# Editing a nanobody against Redox-active disulfide protein 2

Target, Redox-active disulfide protein 2: MEIKVLGPGCANCEKMAEMAKKAVKELGIEAKIEKVSDIQEIMKYTMSTPGLVVNGRLKHSGKPLPSPEKVKELIKSEM

Starting nanobody, numbered sequentially along the chain: QVQLVESGGGSVQAGGSLRLSCVASGDIRSISDMGWFRQAPGKEREGVAALDVDDGEPYYADSVKGRFTVSLDNAKNTVYLQMNSLKPEDTALYYCAAALRNTPDEGDVGGLAYWGQGTQVTVSA

In silico complex, binder last:
């Protein structure tokens, strides 16, 4: 499973990455979590950060951030 | 549904300026960000500039930073791209795009939702 957290390095982007890391651990799956800060790469998916991409599919974009439970649900939906 | 209409393209010589406009219509309250992409012939489309419609926070590709300015007129639902110090390598078809707001309790959010038809910018040496 591949997870990308899209954002230019803001606090919300870091929080999204931590929620994703926790969700992966709780689900007991192996996933690569990559933080993507290059604006041109981000804009391939969305103009609203933070973004969450799971297996190439945009699952969340912008504010407000999803709850940790919602992040886990979004990741689980791609299992 | 959202419709986006670009205007303001044209031909200029290097060092010149142009201002592009993109008017949004339809379900505009669902838009979270508006921005500009460009595609030169034989190249992949690339992001140029965008802004968050709520706080006006702009962001730019490194290649245009300092030369291009994105701005929003909320009263007209119009995003602008002011292009200064134009170079021949800025020649491309410029597209307006809009991203939709995410509501975490309404399910999955798709990618970029709406695109304009494009307006041509040509910069001659």
């Amino acid at each position: 499973m591949e997870i990308k957290v899209l954002g230019p390095g803001c606090a919300n982007c870091e929080k999204m990455a931590e929620m994703a890391k926790k969700a992966v651990k709780e689900l007991g799956i192996e996933a690569k979590i990559e933080k993507v800060s290059d604006i041109q790469e981000i804009m391939k998916y969305t103009m609203s950060t933070p973004g969450l991409v799971v297996n190439g599919r945009l699952k969340h974009s912008g504010k407000p951030l999803p709850s940790p439970e919602k992040v886990k649900e979004l990741i689980k939906s791609e299992m | 549904q959202v419709q986006l209409v670009e205007s303001g393209g044209g031909s200029v010589q290097a060092g010149g300026s142009l201002r592009l406009s993109c008017v949004a219509s339809g379900d505009i309250r669902s838009i979270s960000d508006m921005g500009w992409f460009r595609q030169a012939p034989g190249k992949e489309r690339e992001g140029v500039a965008a802004l968050d419609v709520d706080d006006g926070e702009p962001y730019y590709a490194d290649s245009v930073k300092g030369r291009f300015t994105v701005s929003l007129d909320n009263a007209k639902n119009t995003v602008y791209l002011q292009m200064n110090s134009l170079k021949p390598e800025d020649t491309a078809l410029y597209y307006c795009a809009a991203a939709l707001r995410n509501t975490p309790d309404e399910g999955d959010v798709g990618g970029l939702a709406y695109w304009g038809q494009g307006t041509q910018v040509t910069v001659s040496a």

All structures and binding changes here were predicted by computation, not measured.

## 1. Mutant N102G

With N102G, recognition of the target was predicted to continue essentially unaltered, so the starting design remained the current lead. In the binder's CDR3, N102 had hydrogen-bonded to and packed against target H60. Glycine kept neither contact, suggesting that this pairing contributed little.

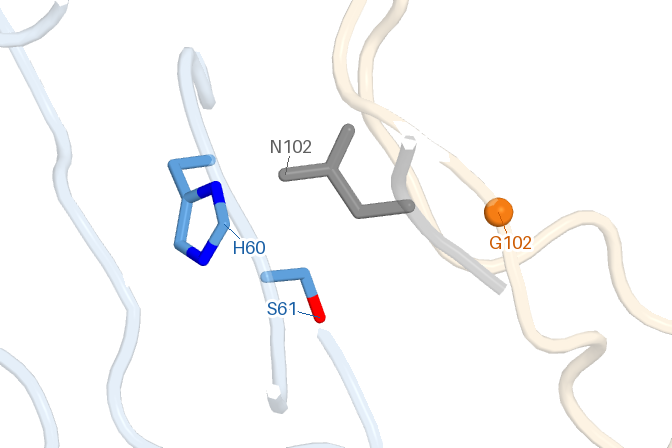
N102G near target H60 and S61, with the old side chain gray, the new one orange and target residues blue. Dashes in these pictures mark polar contacts in a single prediction; only those that persist from model to model count as bonds in the text.

## 2. Mutant D33N, A99Q

Given D33N and A99Q, predicted binding rose, and this mutant became the current lead. In CDR1, N33 kept aspartate's contacts with target M47 and S48 and added a hydrogen bond to the M47 backbone. In CDR3, A99 had only grazed the target, whereas Q99 hydrogen-bonded to target T46, S61 and the M47 backbone.

Amides can both donate and accept hydrogen bonds, which plausibly suited this loop, but the two edits' contributions could not be separated.

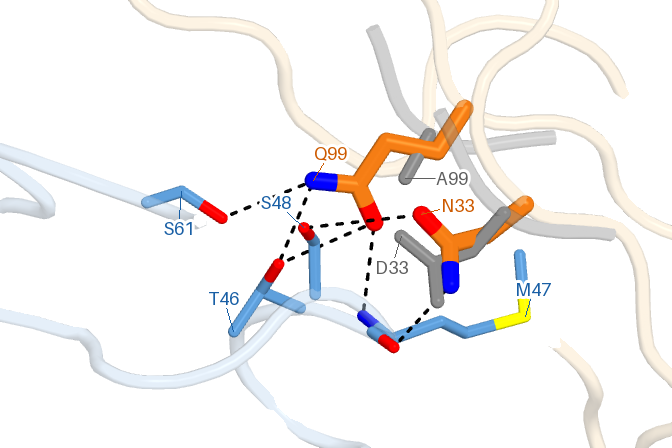
D33N and A99Q beside target T46, M47, S48 and S61.

## 3. Mutant A97M

The predicted outcome for A97M, compared with the current lead, was a large loss. A97 in CDR3 had lightly touched target M47, and the mutant could not be placed reliably on the target. A long side chain may have crowded the space that M47 needed.

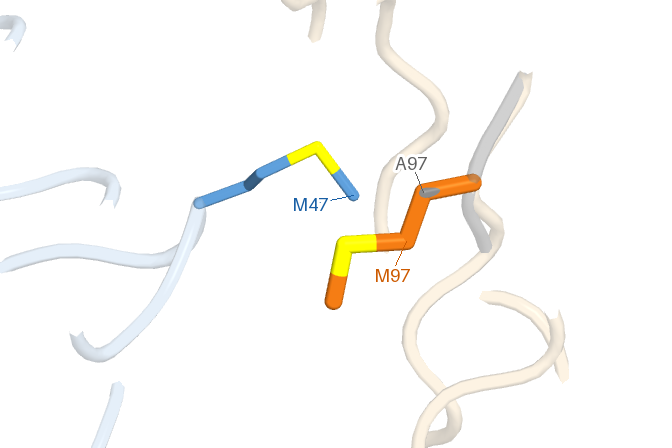
A97M laid onto the earlier design's pose, near target M47.

## 4. Mutant G35N

The model indicated that G35N weakened the interface. Where glycine in CDR1 had scarcely met target M47, asparagine bonded to its backbone and packed against target M43. However, the binder shifted, and its N33 lost hold of M47. New salt bridges to target K63 apparently did not compensate.

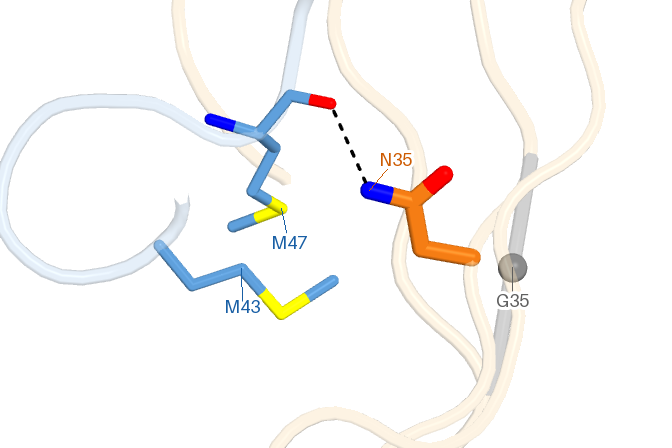
G35N near target M43 and M47, with the old binder laid onto the new pose.

## 5. Mutant Y59I

Y59I left predicted affinity about as it was and was not kept. In CDR2, tyrosine had packed against target I39, while isoleucine leaned on target M43 instead. Binder E46 and A61 lost their contacts with target Q40. The aromatic ring seemed dispensable.

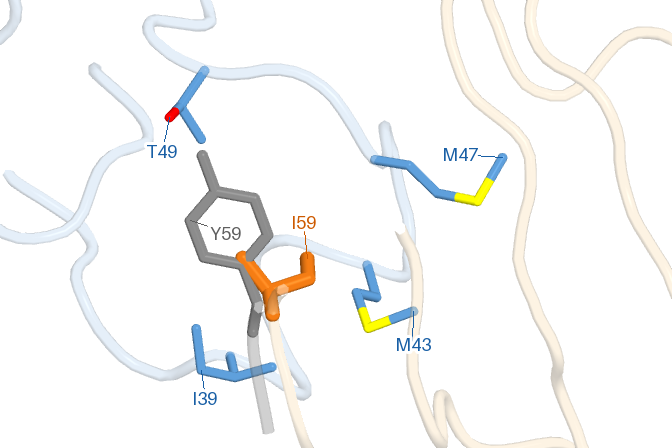
Y59I among target I39, M43, M47 and T49.

## 6. Mutant P104V

Once P104V was made, recognition was predicted to improve, and this mutant became the current lead. The CDR3 proline had held no stable contact, but valine packed against target L58 and H60. The pose shifted, bringing binder A97 against target M47 and binder E106 into a salt bridge with target K59. Either the new packing or release from proline's rigid backbone could have helped.

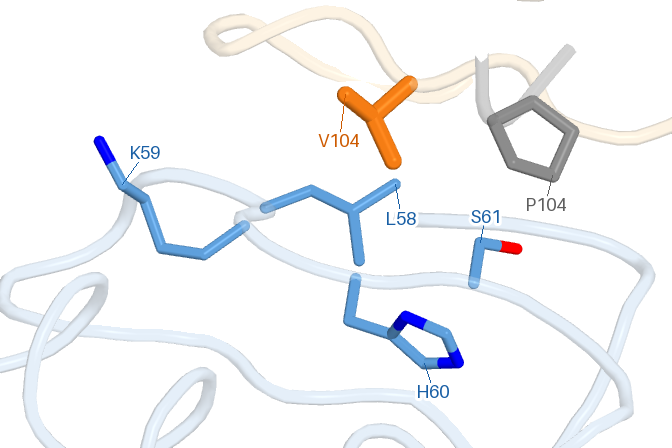
P104V near target L58, K59, H60 and S61, with the old binder laid onto the new pose.

## 7. Mutant G107M

Given G107M, predicted binding dropped. Neither residue at this CDR3 position did more than brush the target. With methionine the pose moved, and binder V104 came away from target L58 and H60. The loop may have needed glycine's flexibility or small size.

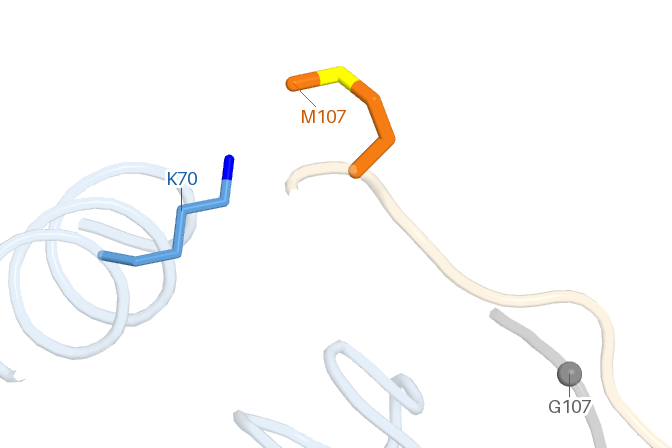
G107M near target K70, with the old binder laid onto the new pose.

## 8. Mutant Y59W, D108E

The predicted outcome for Y59W with D108E was a large loss. Tryptophan kept tyrosine's contact with target I39 and added I42 and T49. In CDR3, D108 had skimmed target K44 and Y45, while glutamate found no lasting partner.

The binder shifted, losing its hydrogen bonds from N33 to target S48 and from E46 to target Q40. The bulky ring might have displaced it, though neither edit was tested alone.

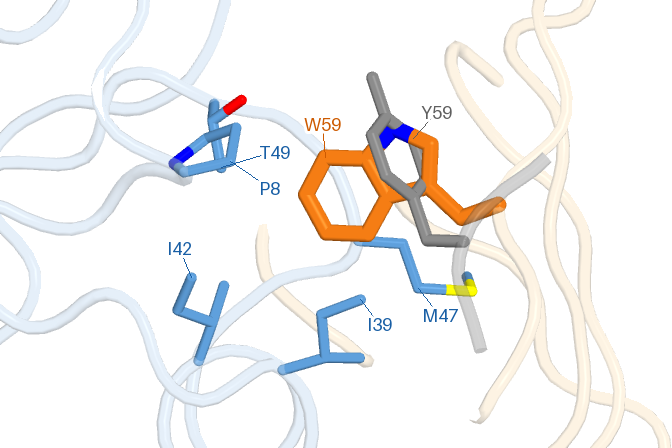
Y59W among target P8, I39, I42, M47 and T49.

## 9. Mutant M34V

According to the model, M34V left the interface about as strong as before, and it was not kept. Both side chains at this CDR1 position lay only marginally against target M47. Position 34 usually points into a nanobody's core, which may explain the indifference.

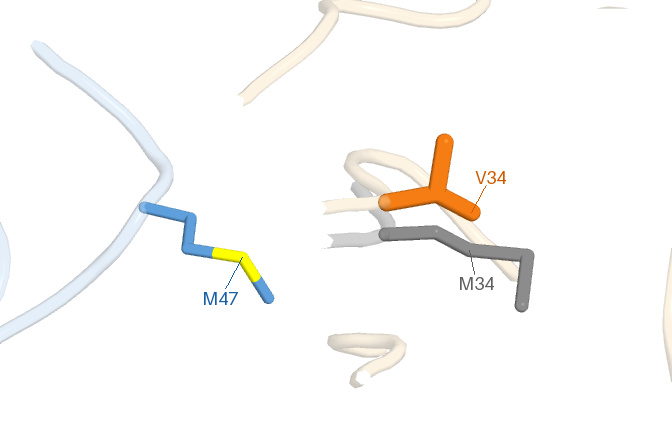
M34V near target M47.

## 10. Mutant N33D, V109S

N33D with V109S weakened predicted affinity. Restoring aspartate removed the hydrogen bond to the target M47 backbone. In CDR3, V109 had packed along target M43, K44, Y45 and T46 and made backbone hydrogen bonds with K44 and Y45, all of which serine lost. Either edit, or both, could have caused the decline.

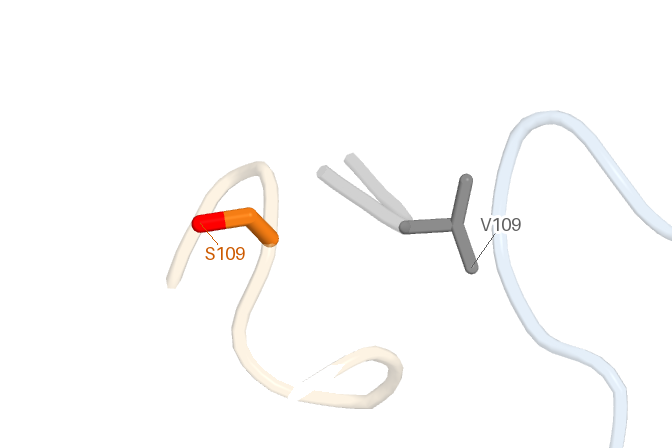
V109S with the old binder laid onto the new pose and no target residue close enough to draw.

## 11. Mutant N33H

With N33H, recognition was expected to continue much as before, and the current lead stood. Histidine gave up asparagine's hydrogen bond to target S48 but kept the packing and the bond to the target M47 backbone. Both side chains can donate a hydrogen bond, unlike charged aspartate, which may be the useful property here.

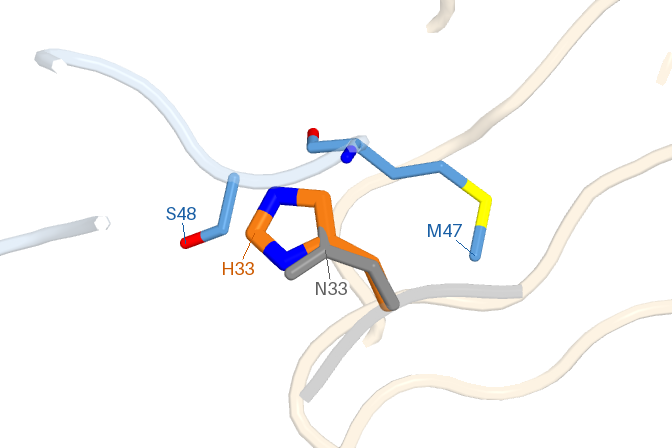
N33H beside target M47 and S48.

## 12. Mutant Y59V

Given Y59V, predicted binding rose, and this mutant became the current lead. Valine packed against target I39 just as tyrosine had, so the contacts did not explain the gain. A compact hydrophobic residue may simply have fitted more easily, although the slightly larger isoleucine had brought no benefit in an earlier lead.

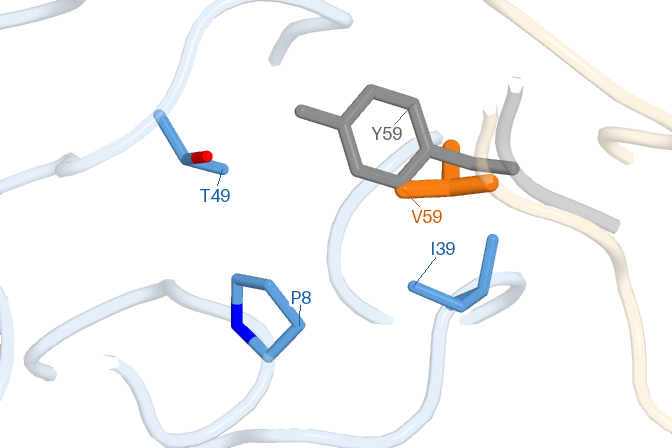
Y59V near target P8, I39 and T49.

## 13. Mutant D105S

The predicted outcome for D105S was a wash, and the edit was set aside. Aspartate in CDR3 had hardly reached target L58, whereas serine formed a backbone-to-backbone hydrogen bond with it. Binder V104 also gained packing against target K59. These additions at the edge of the interface seemed to count for little.

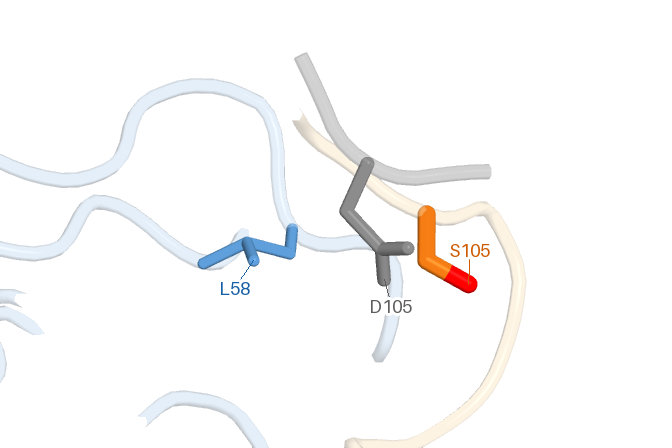
D105S beside target L58.

## 14. Mutant D52L

The model indicated that D52L greatly weakened the interface. D52 in CDR2 had no persistent partner, while leucine packed against target P8, M47 and T49. The pose shifted, and binder N33 lost its packing on target M47 and S48, while binder E46 lost its bond to target Q40. The new hydrophobic contacts probably came at the expense of a better arrangement.

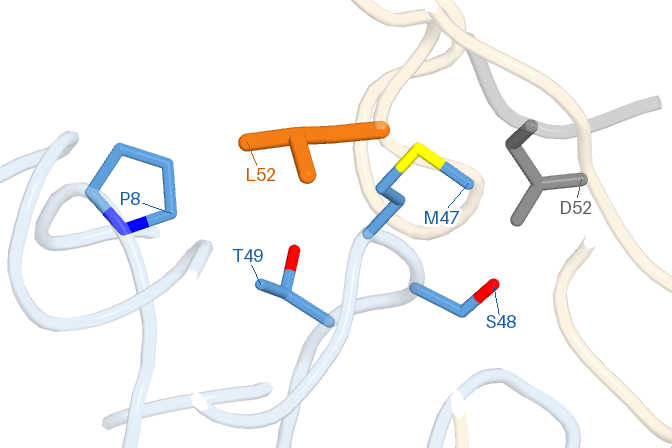
D52L near target P8, M47, S48 and T49, with the old binder laid onto the new pose.

## 15. Mutant T103S

T103S left predicted affinity essentially as it was and was not kept. Threonine and serine at this CDR3 position both just grazed target S61, so the missing methyl group apparently had little to do.

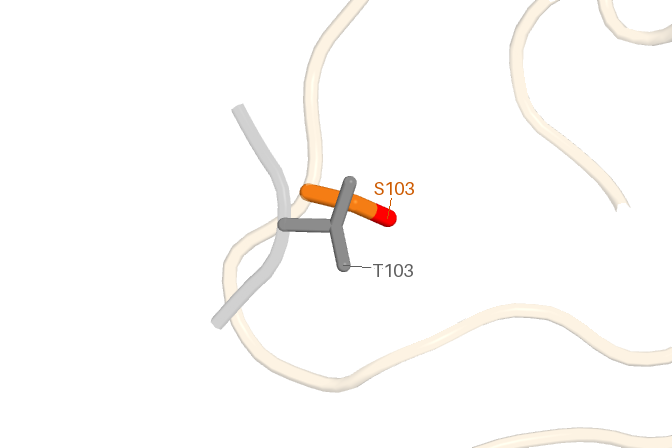
T103S, with no target residue close enough to draw.

## 16. Mutant L112Y

With L112Y, recognition was predicted to deteriorate sharply. L112 in CDR3 had packed against target T46, and the tyrosine mutant yielded no trustworthy binding arrangement. The larger, rigid ring may not have fitted, though there were no dependable contacts to confirm this.

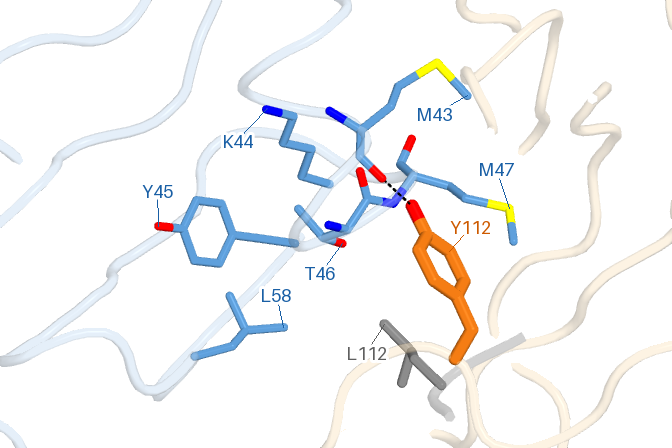
L112Y among target M43, K44, Y45, T46, M47 and L58.

## 17. Mutant V109Q

Given V109Q, predicted binding dropped. Valine had packed against target M43, K44 and Y45 and made a backbone hydrogen bond with K44. Glutamine, like serine before it, kept none of this. Here the edit stood alone, supporting the inference that this helix end preferred a compact hydrophobic partner to a polar one.

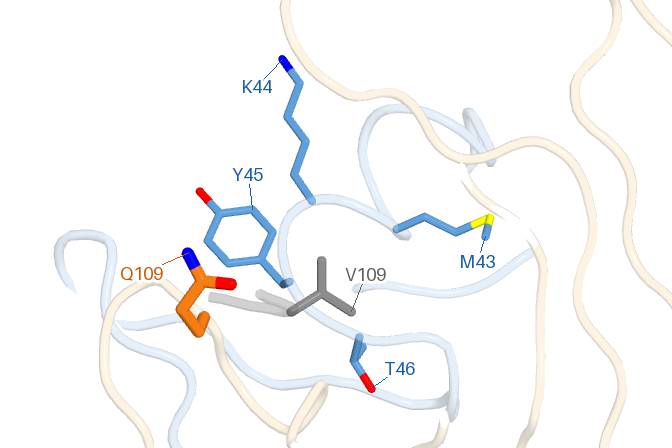
V109Q near target M43, K44, Y45 and T46.

## 18. Mutant N102G, T103A

The predicted outcome for N102G with T103A was a wash, and neither edit was kept. N102 had no stable contact by now, and T103 only brushed target S61. Their replacements touched the target just as faintly. As with the earlier edits here, these CDR3 side chains appeared to matter little.

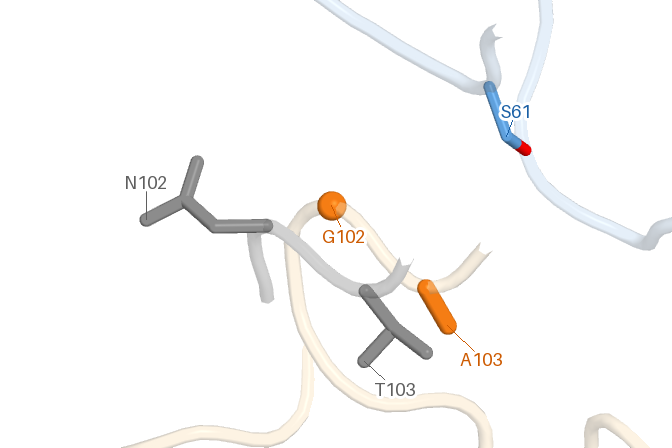
N102G and T103A near target S61.

## What the target wants from a binder

The best design was mutant 12, carrying D33N, Y59V, A99Q and P104V. Its predicted binding was far better than that of the starting design, with moderate confidence in the modelled interface.

Final sequence: QVQLVESGGGSVQAGGSLRLSCVASGDIRSISNMGWFRQAPGKEREGVAALDVDDGEPVYADSVKGRFTVSLDNAKNTVYLQMNSLKPEDTALYYCAAQLRNTVDEGDVGGLAYWGQGTQVTVSA

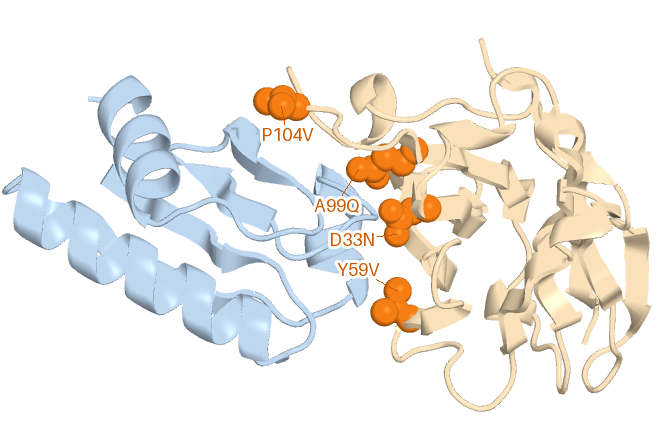
The final complex, with the target pale blue, the binder pale orange and side chains that differ from the start as orange spheres.

The predictions favored surrounding target M47 with two kinds of chemistry. Binder F37, A50 and A97 provided hydrophobic packing, while N33 and Q99 hydrogen-bonded to its backbone and reached target S48, T46 and S61. Histidine also served at position 33, and the value of Q99 was never isolated.

Around that center, the predictions favored modest aliphatic side chains on the binder: V59 against target I39, V109 against target M43 to Y45, and L112 against target T46. Valine was preferred to proline at binder position 104, although its packing did not persist in the final model. Binder E46, G47 and A61 held target Q40, and binder D55 paired with target K63. Binder positions 34, 102, 103 and 105 tolerated the smaller residues tried.

The predictions disfavored polar residues at binder position 109, added bulk at 35, 97, 107 and 112, and leucine at 52. Extra contacts were a poor bargain when they came with a shift that loosened the hold on target M47 and S48.